# Fitting a nanobody to a DUF192 domain

A surface built largely from β-strands poses a mixed chemical problem. It offers backbone groups for hydrogen bonding, while its hydrophobic side chains lie among charged ones, and a binder must cover the former without stranding the latter. The site here was such a surface, with its adjoining loops, on a DUF192 domain-containing protein from Coriobacteriaceae.

Target: MSFKYDIPCVATTRSGAEVPLSLRAAKTFRDKAIGYMGARSIAKFCGTVYSRGRSFHTLFMRIPVDVCWIGRFDPSNQSWPVVSLDASVAPWRILFAPRGAVGGIEVAPGTFTESDRPLLIRRLD

Starting nanobody (VHH): DVQLQASGGGSVQAGGSLRLSCVASQNISSISLIGWYRQVPGSQRERVALILFENIYYAGSVEGRFTISRDNAKNSIYLQMNNLKPEDSAVYYCRALKGYSYWGQGTQVTVSS

Backbone model:
Amino acid sequence: MSFKYDIPCVATTRSGAEVPLSLRAAKTFRDKAIGYMGARSIAKFCGTVYSRGRSFHTLFMRIPVDVCWIGRFDPSNQSWPVVSLDASVAPWRILFAPRGAVGGIEVAPGTFTESDRPLLIRRLD
Amino acid sequence: DVQLQASGGGSVQAGGSLRLSCVASQNISSISLIGWYRQVPGSQRERVALILFENIYYAGSVEGRFTISRDNAKNSIYLQMNNLKPEDSAVYYCRALKGYSYWGQGTQVTVSS
């Protein structure tokens, strides 16, 4: 499955490390419902941002996914605050947003670790 | 740590061209994010051009006029700037991300009308 990842980003982690990301925005209900269903892999450092959503599912997924729960986009800093990380979420799960999250970012599994989780994701466009 | 040395700035008349160079202290072939930014005094540093993995991104104000490139054999990144305008005047900084972002010292570009 091939997606256009047109949003260059950098995540800053707890240790201050920076992780480059190439994201696509989920714009339609179909984008949100389909996600990475049926995908056999997600390209390393690629993912999808869902700027609003209090639940996500991994139904019909073939692979795990890292989920970064995000707050509201801050246009003054061009960034999303990261509320928490659910690393390597298995297929066939339903996830609910933690307190403070209004959306999420799904990325390839193993992009982040719980011990050095992302704190902020900044758009570079 | 990656040290970046920027050069190629100068003064030029509107419509002219300049080529910026940035030499890295180590091999850049594995670096996934490389770019050029610019800053006018009193403003935040803004993105001009990026190479992120296989993709290239430009600011809308420079698209079609500027070209970013890299030469891994020379550990260098370049910004070819054509059809320069006075609003392109700024200090230009190169960036390379290897765990952390490393920045060049800057090179001044001044475009007179």
């Amino acid at each position: 499955m091939s997606f256009k990842y047109d949003i260059p980003c950098v995540a800053t982690t707890r240790s201050g490390a920076e992780v480059p990301l190439s994201l696509r925005a989920a714009k339609t209900f179909r984008d949100k419902a389909i996600g990475y269903m049926g995908a056999r892999s997600i390209a390393k450092f690629c993912g999808t941002v869902y700027s609003r959503g209090r639940s996500f599912h991994t139904l019909f997924m073939r692979i795990p996914v890292d989920v970064c729960w995000i707050g509201r986009f801050d246009p003054s800093n061009q960034s999303w605050p990261v509320v928490s990380l659910d690393a390597s979420v298995a297929p066939w799960r339903i996830l609910f947003a933690p307190r403070g999250a209004v959306g999420g970012i799904e990325v390839a599994p193993g992009t982040f670790t719980e011990s050095d989780r992302p704190l902020l994701i900044r758009r570079l466009d | 740590d990656v040290q970046l040395q920027a050069s190629g700035g100068g003064s030029v008349q509107a419509g002219g061209s300049l080529r910026l160079s940035c030499v890295a202290s180590q091999n850049i072939s594995s670096i996934s994010l490389i770019g050029w930014y610019r800053q006018v005094p009193g403003s935040q540093r803004e993105r001009v051009a990026l190479i992120l993995f296989e993709n290239i991104y430009y600011a809308g104000s420079v698209e079609g006029r500027f070209t970013i490139s890299r030469d891994n054999a020379k550990n260098s990144i370049y910004l070819q700037m054509n059809n320069l305008k006075p609003e392109d005047s700024a200090v230009y900084y190169c960036r390379a991300l290897k765990g952390y972002s490393y920045w060049g010292q800057g090179t001044q570009v001044t475009v007179s009308s």

All structures were models, and every verdict on binding was predicted from a modeled interface rather than measured. Residues are numbered sequentially along each chain, not by an antibody scheme. Each trial was built on and compared with the parent, the best design up to that point.

## Trial 1: Tyr100 to Phe

Changing Tyr100 to Phe in CDR3 was predicted to be neutral, and the starting design remained the parent. Both rings lay against the target's Gly16 and Ala17, so the tyrosine hydroxyl apparently added little.

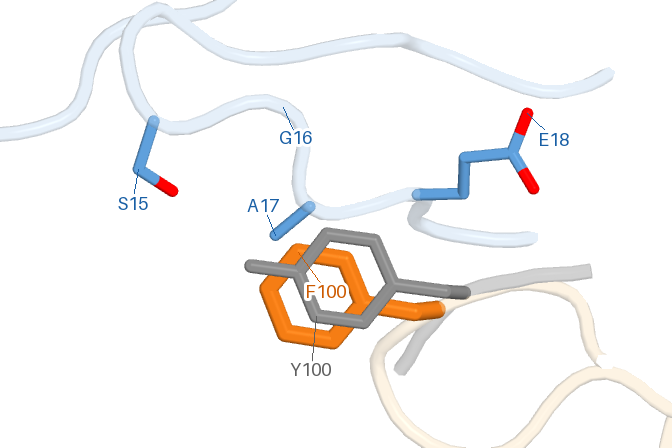
Tyr100 to Phe beside target Ser15 to Glu18, with the old side chain gray, the new one orange and target residues blue. Here and below, any dashes link polar atoms that lie close in one sampled model; a bond that most other predictions lack is treated as absent in the text.

## Trial 2: Leu50 to Phe

With Leu50 changed to Phe in CDR2, predicted affinity held steady, and the substitution was not kept. The ring reached the same target residues as leucine, Pro8 and Leu124. Neighboring contacts shifted, including the loss of binder Leu33 from target Pro20, so the extra bulk seemed tolerated without net benefit.

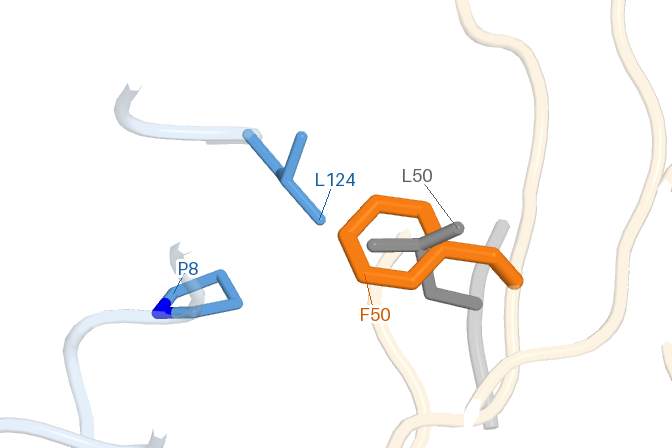
Leu50 to Phe, with target Pro8 and Leu124.

## Trial 3: Gly99 to Asn

Gly99 to Asn, in CDR3, scored level with the parent and was set aside. Both residues hydrogen-bonded to target Glu18 backbone to backbone, an interaction that needs no particular side chain.

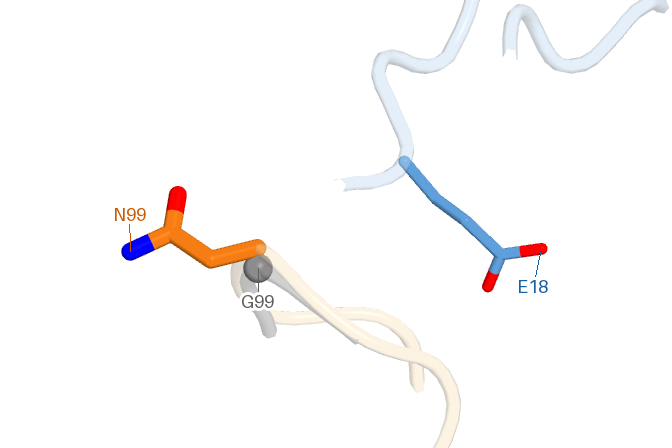
Gly99 to Asn, with target Glu18.

## Trial 4: Tyr57 to His

Tyr57 to His, in CDR2, gave a better predicted binder, which became the parent. Tyrosine had hydrogen-bonded to the backbone of target Tyr5 and rested on Asp6 and Pro8. Histidine kept only Pro8, which binder Leu50 no longer touched. A smaller ring may have fitted more comfortably, but the contacts themselves did not explain the gain.

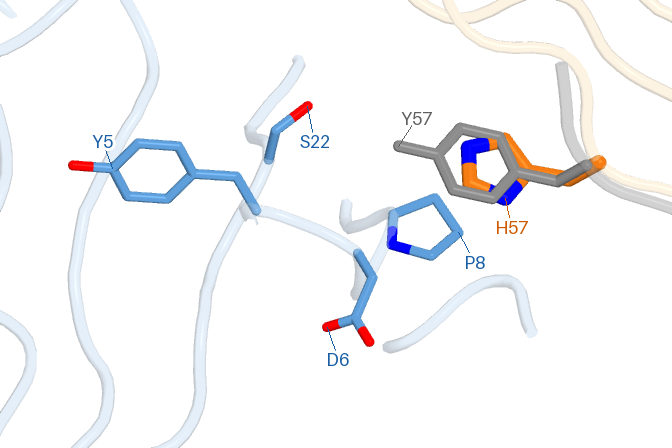
Tyr57 to His, with target Tyr5, Asp6, Pro8 and Ser22.

## Trial 5: His57 to Arg and Tyr100 to Phe

Combining His57 to Arg with Tyr100 to Phe produced a large predicted loss, so neither was kept. Arginine retained target Pro8 and added a hydrogen bond to the Asp6 backbone and a salt bridge with Asp125, while Phe100 stayed on Gly16 and Ala17. Since Phe100 alone had been neutral in the starting design, arginine was the likelier cause. Its new bonds may not have repaid the cost of ordering and desolvating a long, charged side chain.

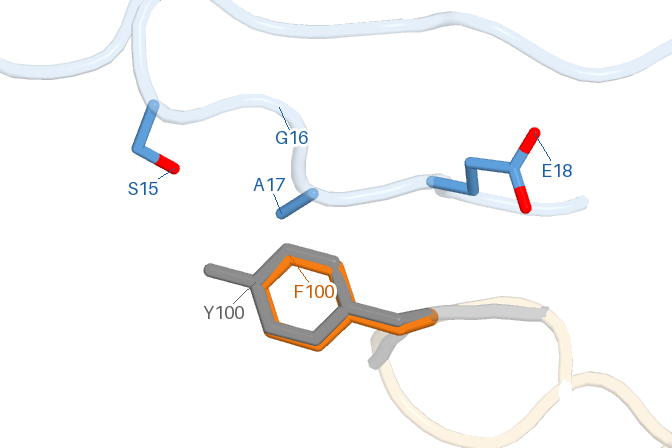
The Tyr100 to Phe substitution of this pair, with target Ser15 to Glu18.

## Trial 6: Phe53 to Ser and Tyr100 to Lys

Phe53 to Ser in CDR2, together with Tyr100 to Lys, made a poorer predicted binder, and the parent stood. Phenylalanine had covered target Pro20 and Phe45, whereas serine only grazed Lys44 and Phe45. Lysine left the target's Gly16 and Ala17 and just brushed Glu18, which also lost its salt bridge to binder Arg95. Some packing was gained elsewhere, and the blame could not be divided between the substitutions.

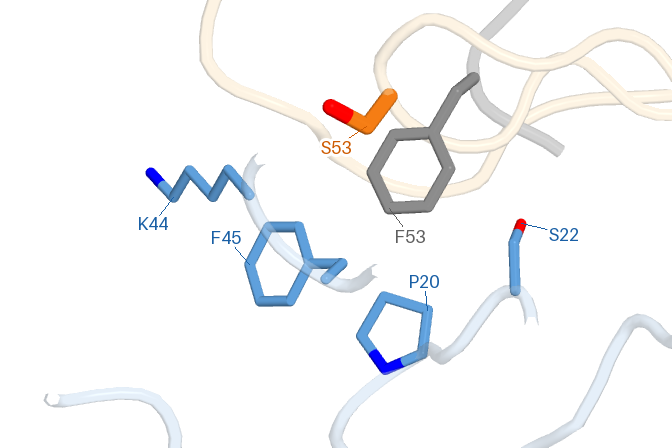
Phe53 to Ser, with target Pro20, Ser22, Lys44 and Phe45.

## Trial 7: Leu33 to Gly

Predicted affinity decreased when Leu33 in CDR1 became Gly, and leucine was retained. It had sat against target Pro20, while glycine made no lasting contact. Binder Ser32 and Leu52 picked up that proline, but Phe53 lost it, Leu97 left target Val10, and Arg95 lost its salt bridge. Leu33 therefore probably supported its neighbors as well as touching the target.

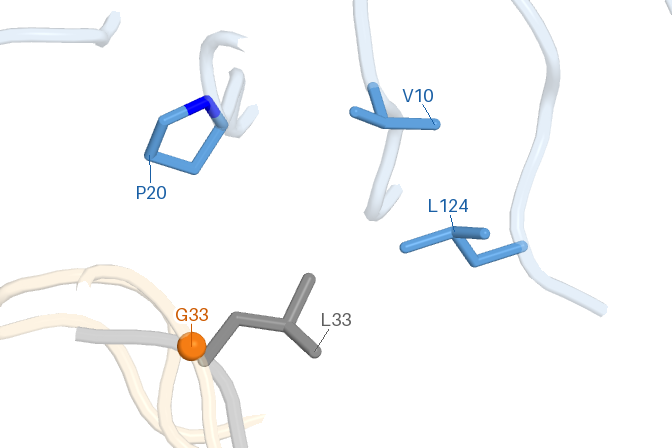
Leu33 to Gly, with target Val10, Pro20 and Leu124.

## Trial 8: Phe53 to Glu and Asn55 to Ile

The CDR2 pair Phe53 to Glu and Asn55 to Ile scored above the parent and replaced it. Glutamate gave up target Pro20 but kept Phe45 and lay against Lys44, a complementary charge. Isoleucine offered a hydrophobic surface to target Tyr5, which asparagine had scarcely reached. Binder Leu52 also shifted from target Pro8 to Pro20 and Leu21, and binder Ser32 met Phe45. Both substitutions made chemical sense, but neither was tested alone.

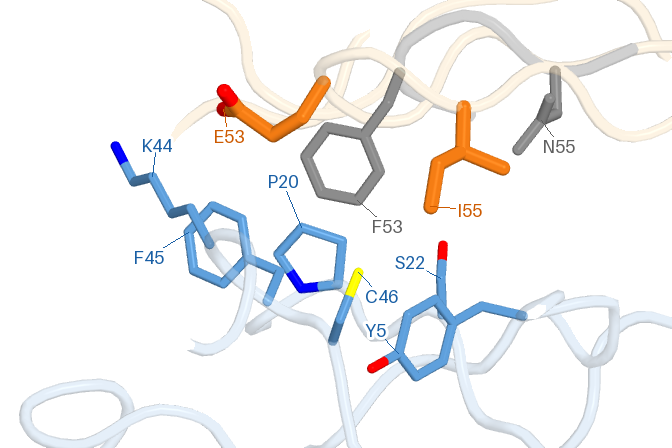
Phe53 to Glu and Asn55 to Ile, with target Tyr5, Pro20, Ser22, Lys44, Phe45 and Cys46.

## Trial 9: Ser101 to Thr

Ser101 to Thr, in CDR3, left predicted affinity unchanged and was not adopted. Threonine also carries a hydroxyl, and it reproduced serine's backbone and side-chain hydrogen bonds to target Glu18.

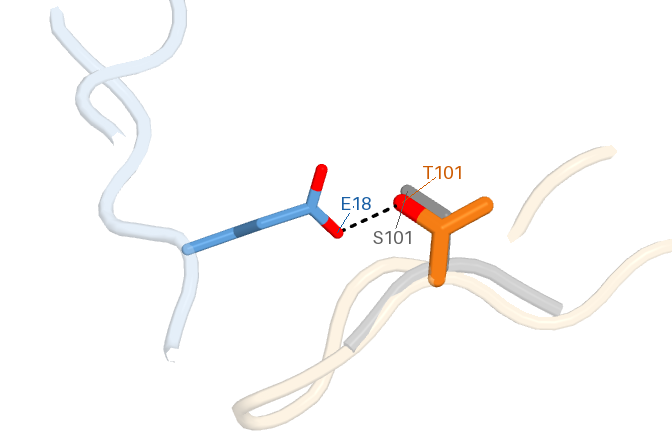
Ser101 to Thr, with target Glu18.

## Trial 10: Leu97 to Thr

Leu97 to Thr, in CDR3, was predicted to be strongly deleterious and was discarded. Leucine had spanned target Val10, Glu18 and Pro20, while threonine reached only Glu18. The shorter, more polar side chain presumably left the hydrophobic patch poorly covered.

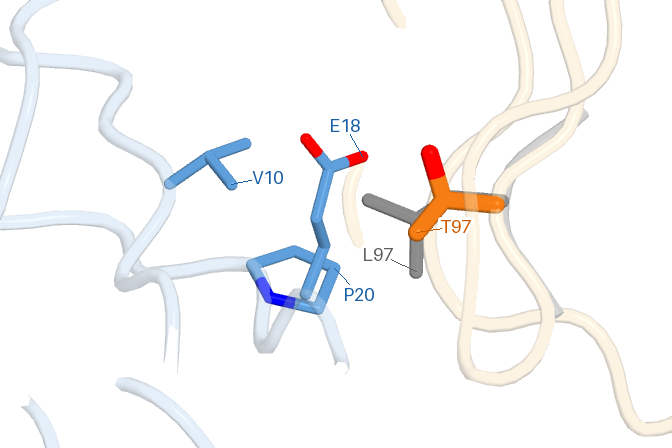
Leu97 to Thr, with target Val10, Glu18 and Pro20.

## Trial 11: Leu97 to Phe

Leu97 to Phe scored far below the parent, so leucine stayed. The ring kept target Val10 and Glu18 but missed Pro20, and binder Ser101 lost its side-chain hydrogen bond to Glu18. Both replacements for Leu97 had given up Pro20, suggesting that leucine's shape mattered as well as its hydrophobicity.

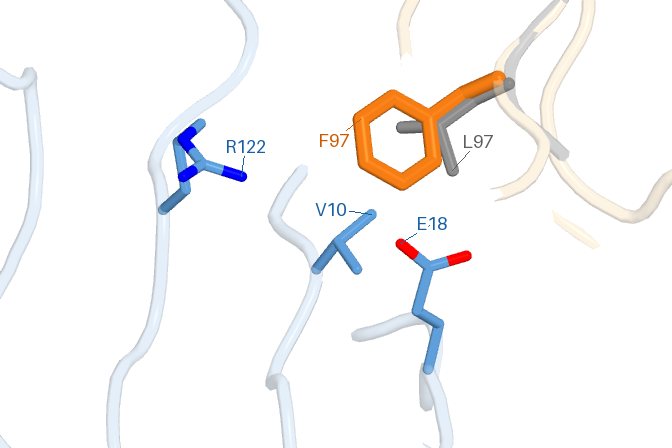
Leu97 to Phe, with the old binder laid onto the new pose and target Val10, Glu18 and Arg122 drawn.

## Trial 12: Ile55 to Tyr

Replacing Ile55 with Tyr sharply decreased predicted affinity, and the parent was kept. Tyrosine still met target Tyr5 and additionally reached Cys46, so lost contacts were not the explanation. The larger ring may have been hard to seat between these residues.

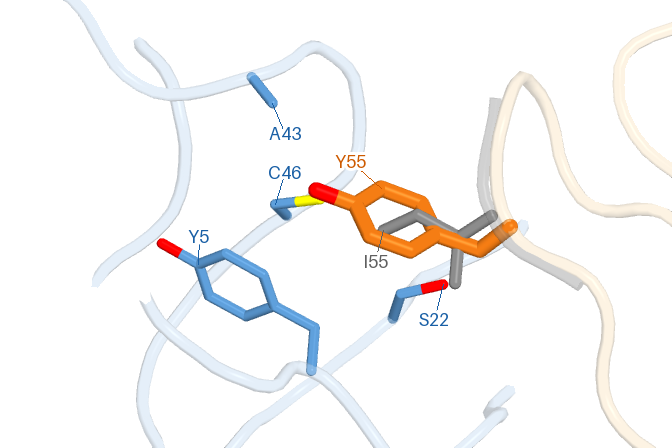
Ile55 to Tyr, with target Tyr5, Ser22, Ala43 and Cys46.

## Trial 13: Ser101 to Tyr

Ser101 to Tyr yielded a much poorer predicted binder and was dropped. The hydrogen bonds to target Glu18 disappeared, and the ring only skimmed Val10 and Glu18. Changes spread to CDR2, where Ile55 moved from target Tyr5 to Ser22 and Leu52 from Leu21 to Pro8. Tyrosine seemed to have disturbed the wider fit while supplying little packing in return.

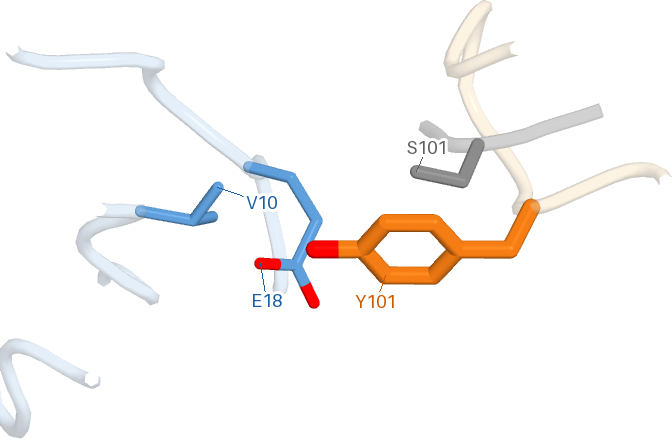
Ser101 to Tyr, with target Val10 and Glu18.

## Trial 14: Tyr100 to Ala

Tyr100 to Ala brought neither a predicted gain nor a loss, leaving the parent in place. Alanine abandoned target Gly16 and Ala17 and made only glancing contact with Glu18. The ring's packing at this edge evidently contributed little.

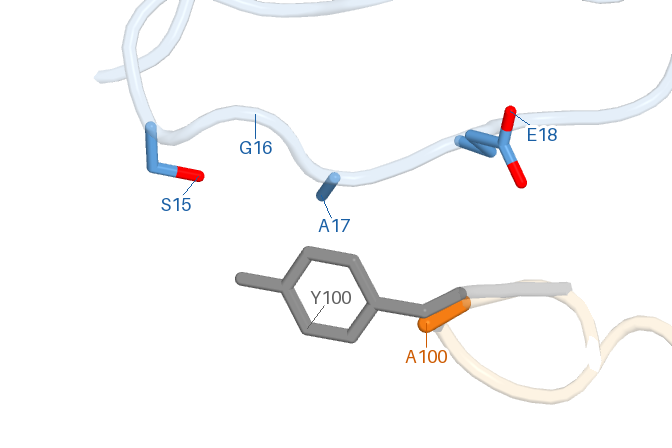
Tyr100 to Ala, with target Ser15 to Glu18.

## Trial 15: Ser101 to Phe

Ser101 to Phe was predicted to be neutral and was not carried forward. Like tyrosine, it gave up the hydrogen bonds to target Glu18, but it settled against Val10 and Glu18, and binder Ile55 stayed on target Tyr5. Binder Leu97 lost Val10 in the process. Packing could apparently stand in for serine's hydrogen bonds, whereas tyrosine had provided neither well.

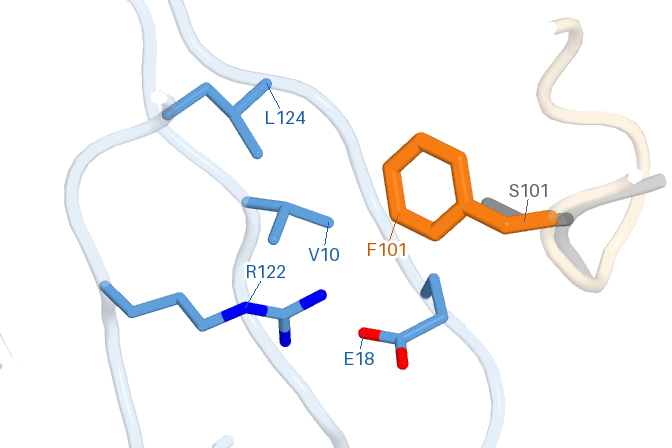
Ser101 to Phe, with target Val10, Glu18, Arg122 and Leu124.

## Trial 16: Leu52 to Ile

Predicted affinity increased with Leu52 to Ile in CDR2, and the substitution was kept. Leucine had contacted target Pro20 and Leu21, whereas isoleucine bridged Pro8 and Pro20. The two side chains are the same size, so the gain probably came from a β-branched shape better suited to the space between the prolines.

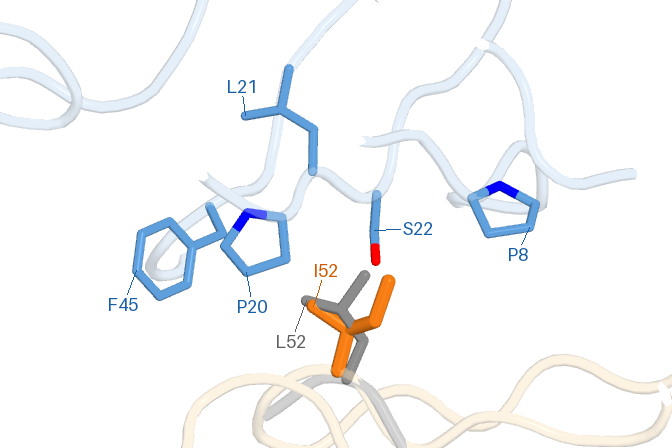
Leu52 to Ile, with target Pro8, Pro20, Leu21, Ser22 and Phe45.

## The final design

The design from trial 16 was the best overall and a far better predicted binder than the start. It carried four substitutions, all in CDR2: Leu52 to Ile, Phe53 to Glu, Asn55 to Ile and Tyr57 to His. In its confidently modeled interface, Glu53 formed a salt bridge with target Lys44, and His57 lay against target Asp6 and Pro8 while hydrogen-bonding to Ser22.

Final nanobody: DVQLQASGGGSVQAGGSLRLSCVASQNISSISLIGWYRQVPGSQRERVALIIEEIIHYAGSVEGRFTISRDNAKNSIYLQMNNLKPEDSAVYYCRALKGYSYWGQGTQVTVSS

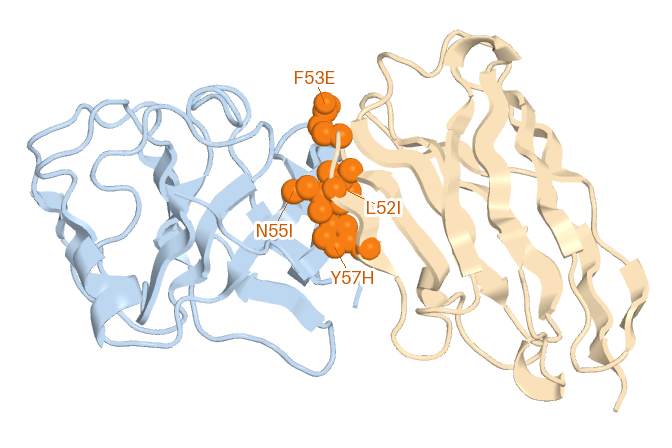
The final complex, with the target pale blue, the binder pale orange and the side chains that differ from the start as orange spheres.

## What this target wants

The predictions favored closely fitted aliphatic side chains over the target's Pro8, Val10 and Pro20, supplied by binder Leu33, Ile52 and especially Leu97. Beside these, they favored a compact histidine at binder position 57 and, as a pair, Glu53 near target Lys44 and Phe45 with Ile55 on target Tyr5.

Polar contacts completed the modeled interface. Target Glu18 engaged binder Arg95, Ser101 and the backbone of Gly99, while the backbone of target Leu124 bonded to framework Arg47. Neither arginine was varied, so their importance remained untested. The binder tolerated Phe at 50, Asn at 99, Phe or Ala at 100, and Thr or Phe at 101, all without predicted gain.

The predictions disfavored removing the Leu33 side chain, replacing Leu97 with a small polar or an aromatic residue, and placing tyrosine at 55 or 101. The Ser53 and Lys100 pair also fared poorly, and arginine at 57 was probably unwelcome. On this surface, the shape of a side chain appeared to count for more than the number of contacts it made.